Designing a minibinder against a Staphylococcus multidrug transporter

The starting design is a 63-residue minibinder: MNLSDEEIDEAVEAVIIKNVQGIQKLQREGNKEGVKILFKITLAFIQKYYPNGGADELKDFLR

Its target is a Staphylococcus multidrug transporter, or possibly one domain of it: MCKSKILLKNIFSEESEVKDLTEEKYNQDYEALTFSFKEETYQSRLAKKTPTKSGYFVTCWTKDEDNYNRPYKIEEFADYLIVAVIDDELNGYFLFPRELLVEKGILASSKYQGKMAFRVYPKWCNQLNKTAGQTQKWQCKYFFEY

Here is the predicted structure of the unmutated complex.
């Protein structure tokens, strides 16, 4: 959680407006946090570098009533998801609105079952296959360097 | 019928969700051999469709 908390200071210049910062019980290897900022709710993750593949991996699962792992539903999720990437000098974050996560099938809805994990592709990821390249294209609209 | 990239992605994710839940069920039943088999199958599937789906990443779906 230490890296993610430092990132929040860099992302939110008005850090005093960050409220209810809580470490989640699930997805802890990805520094899962929830918090509020200016009346909007956030979940955040620190994506993991995986050395044999392009992009960075992040998990986003919860549990059902029988304690089995599943994707989040839209009504269970914060207004925004932050996915931070720290890779030496290559740093940035994605700020995804919840509605985008539904549109892209990450959150469960009447149309999609959702995903328990996905990859993010910052603008510096090159030589991507077709699927990863298409993913990078829409993701980088929400990408910010800090 | 030709499946779109989106429909293929949904099918892949459905397999991952089902297999993760299957592993959890086998763990509750104490079926250690079943857990090993389904973990290996699921790991191979993730490595093909989630590039870098090593054992540590499959564990990240189970915690």
């Amino acid at each position: 959680m230490c890296k993610s908390k430092i990132l929040l200071k860099n992302i939110f210049s008005e850090e005093s407006e960050v409220k209810d910062l809580t470490e989640e019980k699930y997805n802890q290897d990805y520094e899962a946090l929830t918090f509020s900022f200016k009346e909007e709710t956030y979940q955040s993750r620190l994506a993991k570098k995986t050395p044999t593949k392009s992009g960075y991996f992040v998990t986003c699962w919860t549990k059902d009533e029988d304690n089995y792992n599943r994707p989040y539903k839209i009504e269970e999720f914060a207004d925004y998801l932050i996915v931070a990437v720290i890779d030496d000098e290559l740093n940035g974050y994605f700020l995804f609105p919840r509605e985008l996560l539904v549109e892209k099938g990450i959150l469960a809805s009447s149309k999609y079952q959702g995903k328990m994990a996905f990859r993010v592709y910052p603008k510096w990821c090159n030589q991507l296959n077709k699927t990863a390249g298409q993913t990078q294209k829409w993701q980088c609209k929400y990408f910010f360097e800090y | 019928m030709n499946l779109s990239d989106e429909e293929i992605d949904e099918a892949v994710e459905a397999v991952i969700i089902k297999n993760v839940q299957g592993i959890q069920k086998l763990q509750r039943e104490g079926n250690k051999e079943g857990v090993k088999i389904l973990f290996k199958i699921t790991l191979a599937f993730i490595q093909k469709y989630y590039p870098n789906g090593g054992a540590d990443e499959l564990k990240d779906f189970l915690r």

The binder's helix 1 runs from target loop residues Y112 to M116 across to target Y68 and N69. A binder loop rests against target K53, and helix 3 meets target Y30, K48, F57 and R119. All structures and binding outcomes here are computed, and none has been tested experimentally. Edits always name binder residues.

1. Problem: Rate R28→V with E57→F as positive, negative or null for affinity. Solution: Strongly negative, most likely. Binder R28 hydrogen-bonds to target D66, N67 and Y68, while binder E57 forms a salt bridge with target R119. Neither new side chain can make such bonds, but the variant cannot be placed reliably, so the cause is uncertain. The starting design stays.

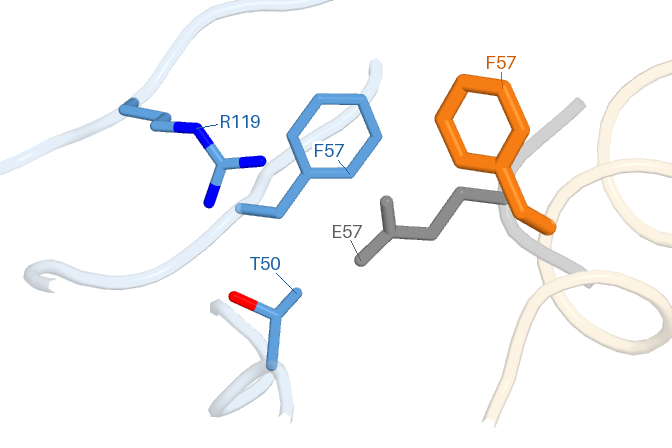
E57→F near target T50, F57 and R119, with the old side chain gray, the new one orange and target residues blue. Throughout, dashed lines are the polar contacts of just the one model drawn; only those that persist from model to model count as bonds in the text.

2. Problem: Would D9→E with P51→H make the binder better? Solution: Probably not; it looks unchanged. Either acid at position 9 pairs with target K115. Binder H51 adds a backbone hydrogen bond to target K53, while binder E6 loses its packing against target Y112. Neither edit is kept.

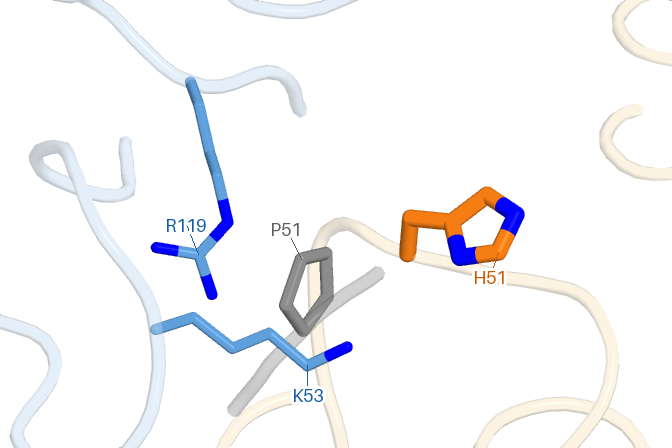
P51→H beside target K53 and R119.

3. Problem: Can you tell me whether binding gets worse or better with K25→I? Solution: Far worse, most likely. Both side chains lie against target Y68, so the local contact explains little. Further along helix 1, contacts with target Q113 and the salt bridge to target K115 are lost, which may mean the helix shifts. The lysine stays.

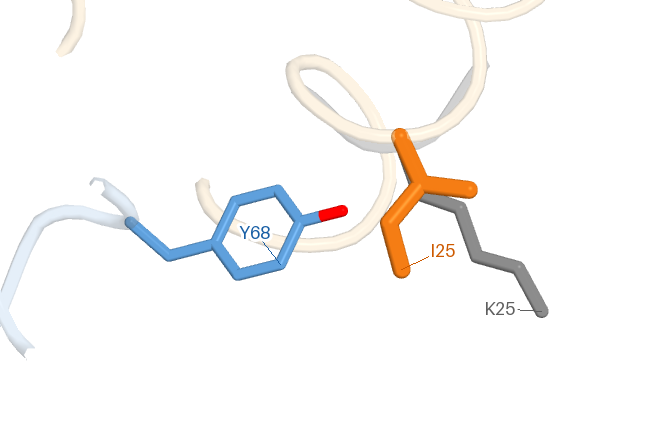
K25→I beside target Y68.

4. Problem: Does the E13→Q variant bind more tightly or more loosely than the best design so far? Solution: More tightly, by prediction. This helix 1 residue keeps its contact with target K115 and now also meets target Q113. The glutamate has no salt bridge to give up, so a neutral amide of similar size may suit the target loop better. The edit is carried forward.

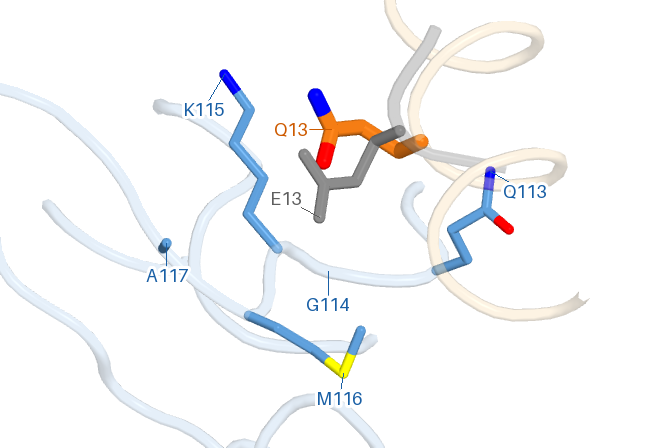
E13→Q beside target Q113, K115 and M116.

5. Problem: True or false: E57→L would boost affinity. Solution: False; predicted affinity falls sharply. In helix 3, the glutamate rests against target F57, whereas leucine only grazes target D29, Y30 and T59. A branched, nonpolar side chain may seat the helix differently. The edit is dropped.

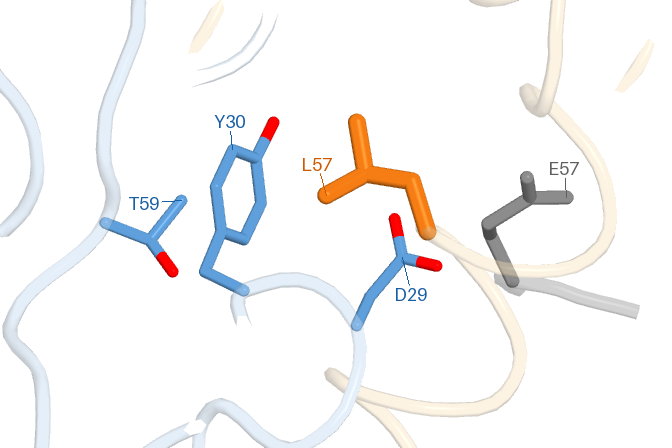
E57→L near target D29, Y30 and T59, with the old binder laid onto the new pose.

6. Problem: Suppose N52→D is introduced. What happens to binding? Solution: It probably weakens. This loop residue keeps its contacts with target K53 and R119 and adds hydrogen bonds to target K53 and S54. Binder E57 also gains a salt bridge. These gains do not explain the decline, and the edit is set aside.

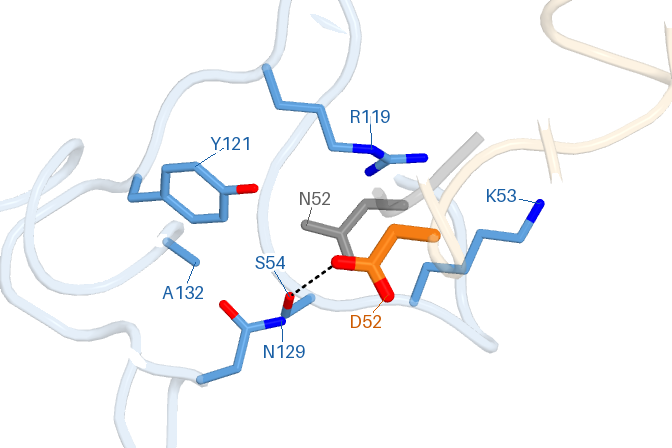
N52→D near target K53, S54 and R119.

7. Problem: Rate Q13→Y as positive, negative or null for affinity. Solution: Strongly negative, most likely. Glutamine fits against target Q113 and K115, but the tyrosine variant has no dependable modeled position. The ring may be too bulky for a site that accommodates glutamate and glutamine. Binder Q13 stays.

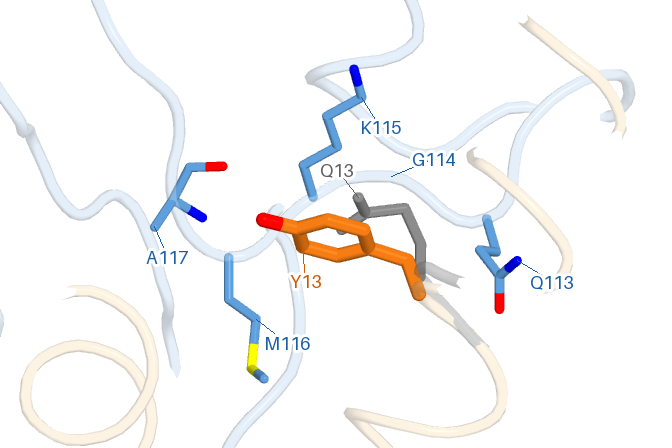
Q13→Y near target Q113, K115 and M116, with the variant laid onto the earlier design's pose.

8. Problem: Would N52→E with D60→T make the binder better? Solution: Probably not; it looks far worse. In helix 3, binder D60 forms a salt bridge with target K48 and hydrogen bonds with target Y30 and W61. Threonine trades these for contact with target F57. Binder E52 bonds to target K53 and N129 but releases target R119. Either edit could be responsible, and both are dropped.

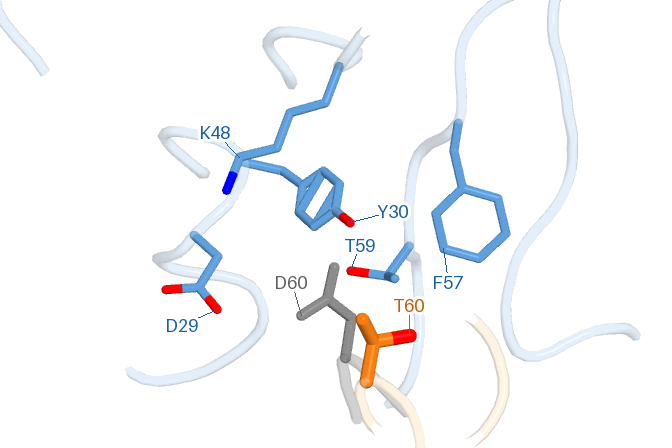
D60→T near target Y30, K48 and F57.

9. Problem: Does binding get worse or better with I16→L and L62→A together? Solution: Far worse, most likely. Position 16, in helix 1, only brushes target M116 before and after, and position 62, in helix 3, stays at the edge of target N69. Such faint contacts cannot explain the result; the binder's own packing may suffer. Neither edit is kept.

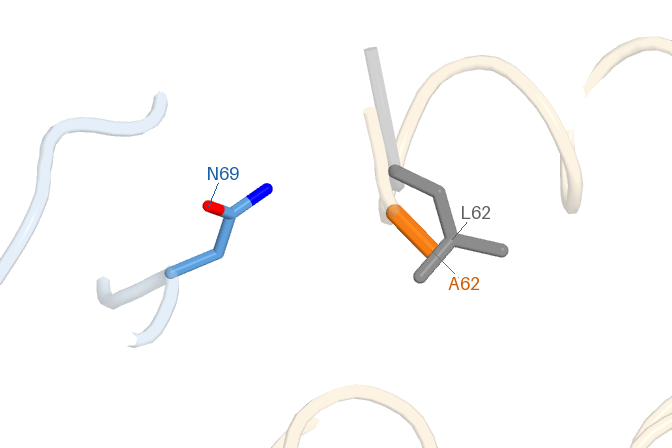
L62→A beside target N69.

10. Problem: Would you tell me whether D60→A binds more tightly or more loosely than the best design so far? Solution: More loosely, by prediction. Alanine keeps the backbone hydrogen bond to target W61 and touches target F57, but loses the bonds to target K48 and Y30. These apparently outweigh any repulsion between the aspartate and nearby target D29. Binder D60 stays.

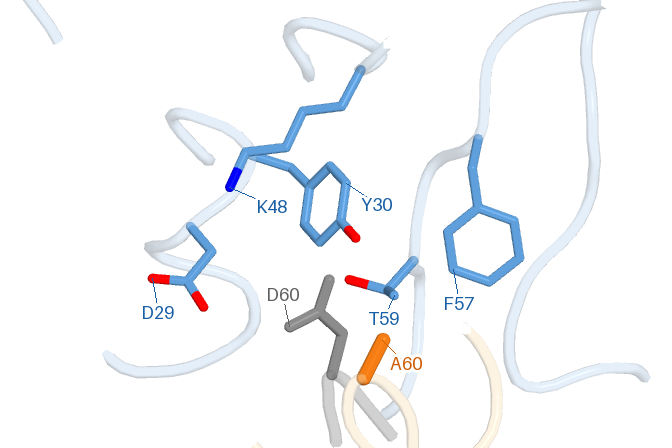
D60→A near target D29, Y30, K48 and F57.

11. Problem: True or false: I17→T with R28→F would boost affinity. Solution: False; predicted affinity goes down. The smaller, polar threonine loosens helix 1's packing against target P71, Q113 and M116. Phenylalanine still meets target Y68 but cannot replace arginine's hydrogen bonds to the backbone of target D66 and N67. Either loss may matter, and both edits are dropped.

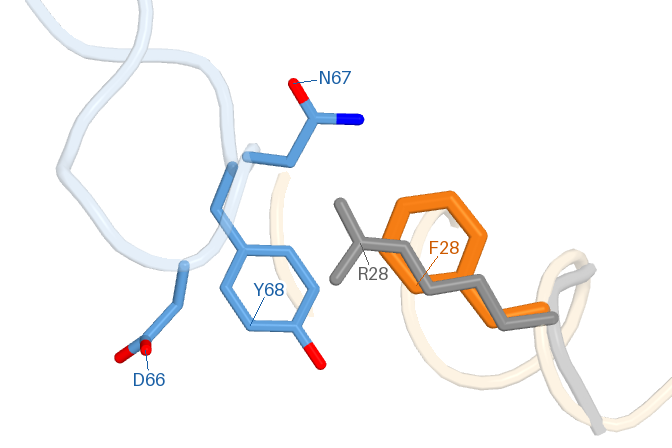
R28→F beside target D66, N67 and Y68.

12. Problem: Suppose F61→L is introduced. What happens to binding? Solution: It likely improves. This helix 3 residue gives up contact with target F57 and A117, keeping target M116 and its backbone hydrogen bond to target N69. Binder E10 gains packing against target Q113. Removing the ring may let the binder settle more comfortably. The edit is carried forward alongside E13→Q.

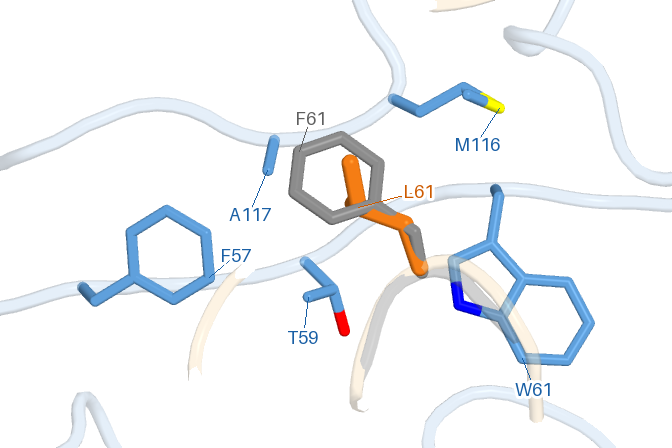
F61→L near target F57, M116 and A117.

13. Problem: Rate Q24→Y as positive, negative or null for affinity. Solution: Strongly negative, most likely. From helix 1, glutamine hydrogen-bonds to both the backbone and side chain of target N69. Tyrosine stays against target Y68 but bonds to target N67 instead. An amide, with its separate donor and acceptor, seems the better match for this strand. Binder Q24 stays.

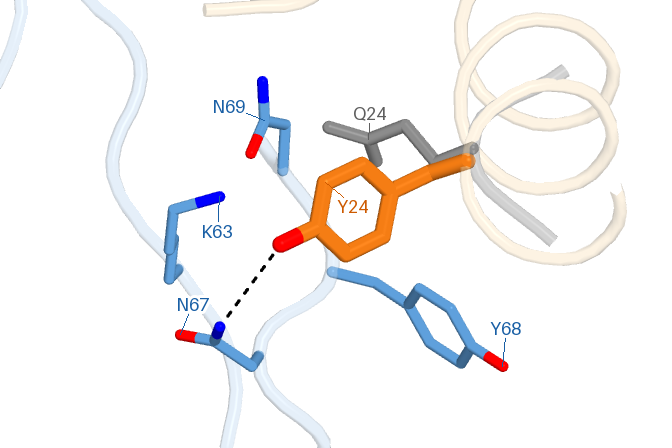
Q24→Y beside target N67, Y68 and N69.

14. Problem: Would L61→E make the binder better? Solution: Probably not; it looks unchanged. Packing moves from target M116 to target A117. The backbone hydrogen bond to target N69 persists, and binder L62 adds another. Size may therefore matter more than hydrophobicity at position 61. Leucine stays.

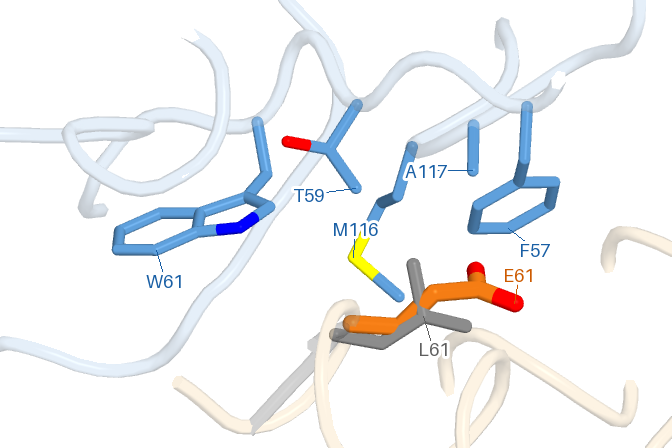
L61→E near target F57, M116 and A117.

15. Problem: Can you tell me whether binding gets worse or better with E57→W? Solution: Worse, most likely. In the best design so far, the glutamate forms salt bridges with target K53 and R119. Tryptophan lies against target T50 and F57 but forfeits both, and binder N52 also loses hold of target R119. This positively charged patch appears to prefer an acid. The edit is dropped.

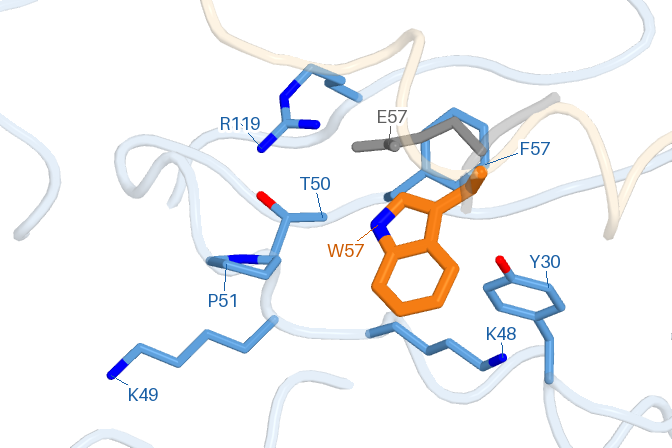
E57→W near target T50, F57 and R119.

16. Problem: Does the L62→I variant bind more tightly or more loosely than the best design so far? Solution: Neither; it is predicted to bind about as well. Both isomers only skim target N69, and new contacts from binder G53 and R63 bring no evident benefit. Leucine stays.

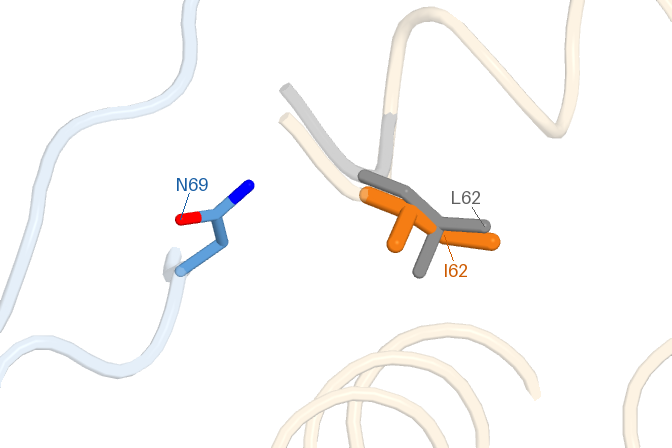
L62→I beside target N69.

17. Problem: True or false: D60→I would boost affinity. Solution: False; predicted affinity drops steeply. Isoleucine sits against target Y30 and F57 but loses the salt bridge to target K48 and the hydrogen bonds to target Y30 and W61. Binder E10 also loses a bond to target Q113. As in round 10, nonpolar contact seems a poor substitute for aspartate's bonds. The edit is dropped.

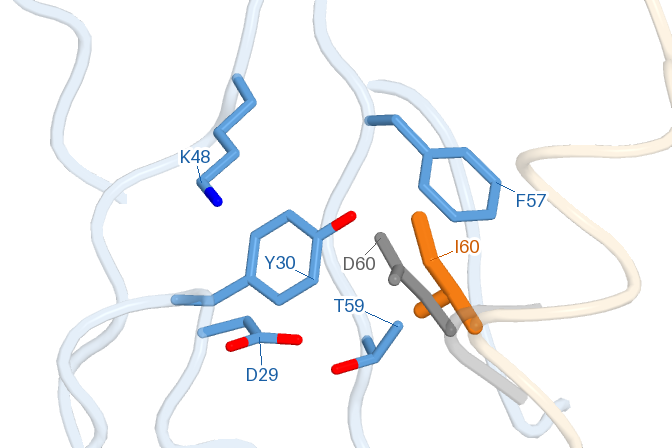
D60→I near target Y30, K48 and F57.

18. Problem: Suppose E10→N and N52→D are introduced together. What happens to binding? Solution: It likely improves. In helix 1, asparagine gives up some hydrogen bonding to target Q113 but reaches the backbone of target K111, and binder A14 now meets target Q113. Binder D52 shifts its packing from target R119 to target K53, with backbone bonds to both. N52→D alone fares worse in round 6, which hints that E10→N helps, but the surrounding design differs and E10→N is never tried alone. Both edits are carried forward.

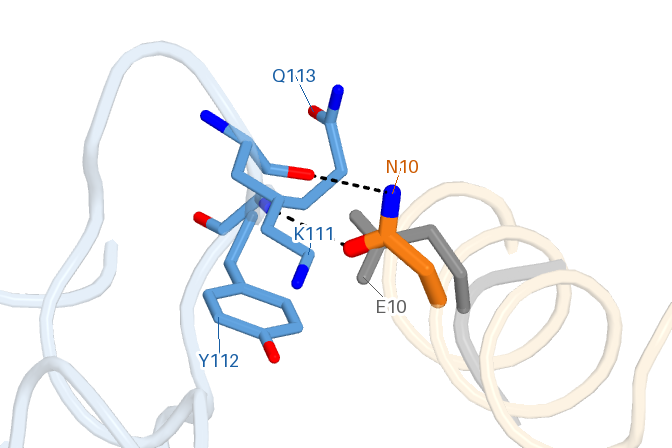
E10→N beside target K111, Y112 and Q113.

19. Problem: Rate E6→M as positive, negative or null for affinity. Solution: Null, most likely. Early in helix 1, methionine loses the salt bridge to target K111 and the hydrogen bond to target Y112, and binder N10 releases target K111. Methionine's packing against target K104 and Y112 may compensate. Glutamate stays.

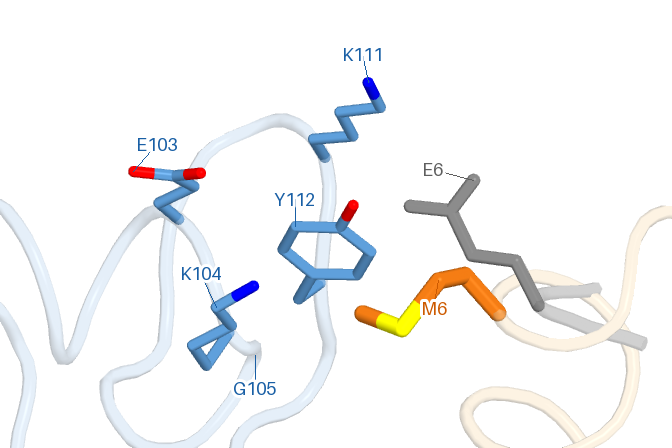
E6→M near target K104, K111 and Y112.

The best design overall carries E10→N, E13→Q, N52→D and F61→L, and is predicted to bind far better than the start: MNLSDEEIDNAVQAVIIKNVQGIQKLQREGNKEGVKILFKITLAFIQKYYPDGGADELKDLLR

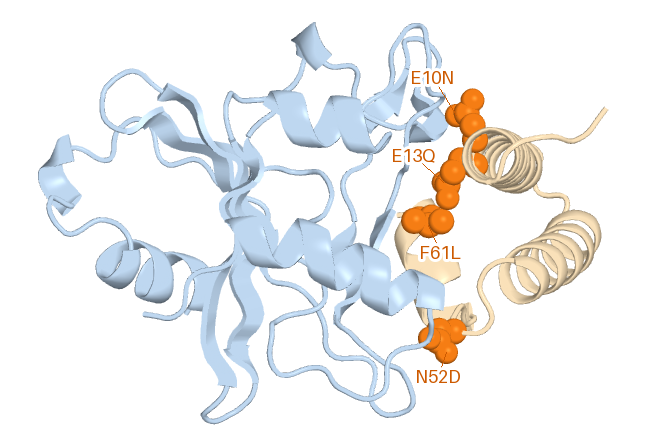
The whole final complex, with the target pale blue, the binder pale orange and side chains that differ from the start as orange spheres.

Along the binder's helix 1, the predictions favor neutral amides: N10 (tested only with D52) and Q13 against the target loop from K111 to K115, and Q24 bonded to target N69. Tyrosine is strongly disfavored at 13 and 24, as is isoleucine in place of binder K25. Hydrophobic I17 and hydrogen-bonding R28 also look worth keeping in the binder, although they are changed only in paired edits.

On helix 3, the predictions favor acids at 57, facing target K53 and R119, and at 60, facing target K48 and Y30. Position 61 does better with leucine than phenylalanine and also accepts glutamate, while positions 6 and 62 tolerate methionine and isoleucine, respectively. The most consistent predicted cost comes from replacing binder E57 or D60 with a nonpolar side chain, even one that packs against the target's aromatic rings.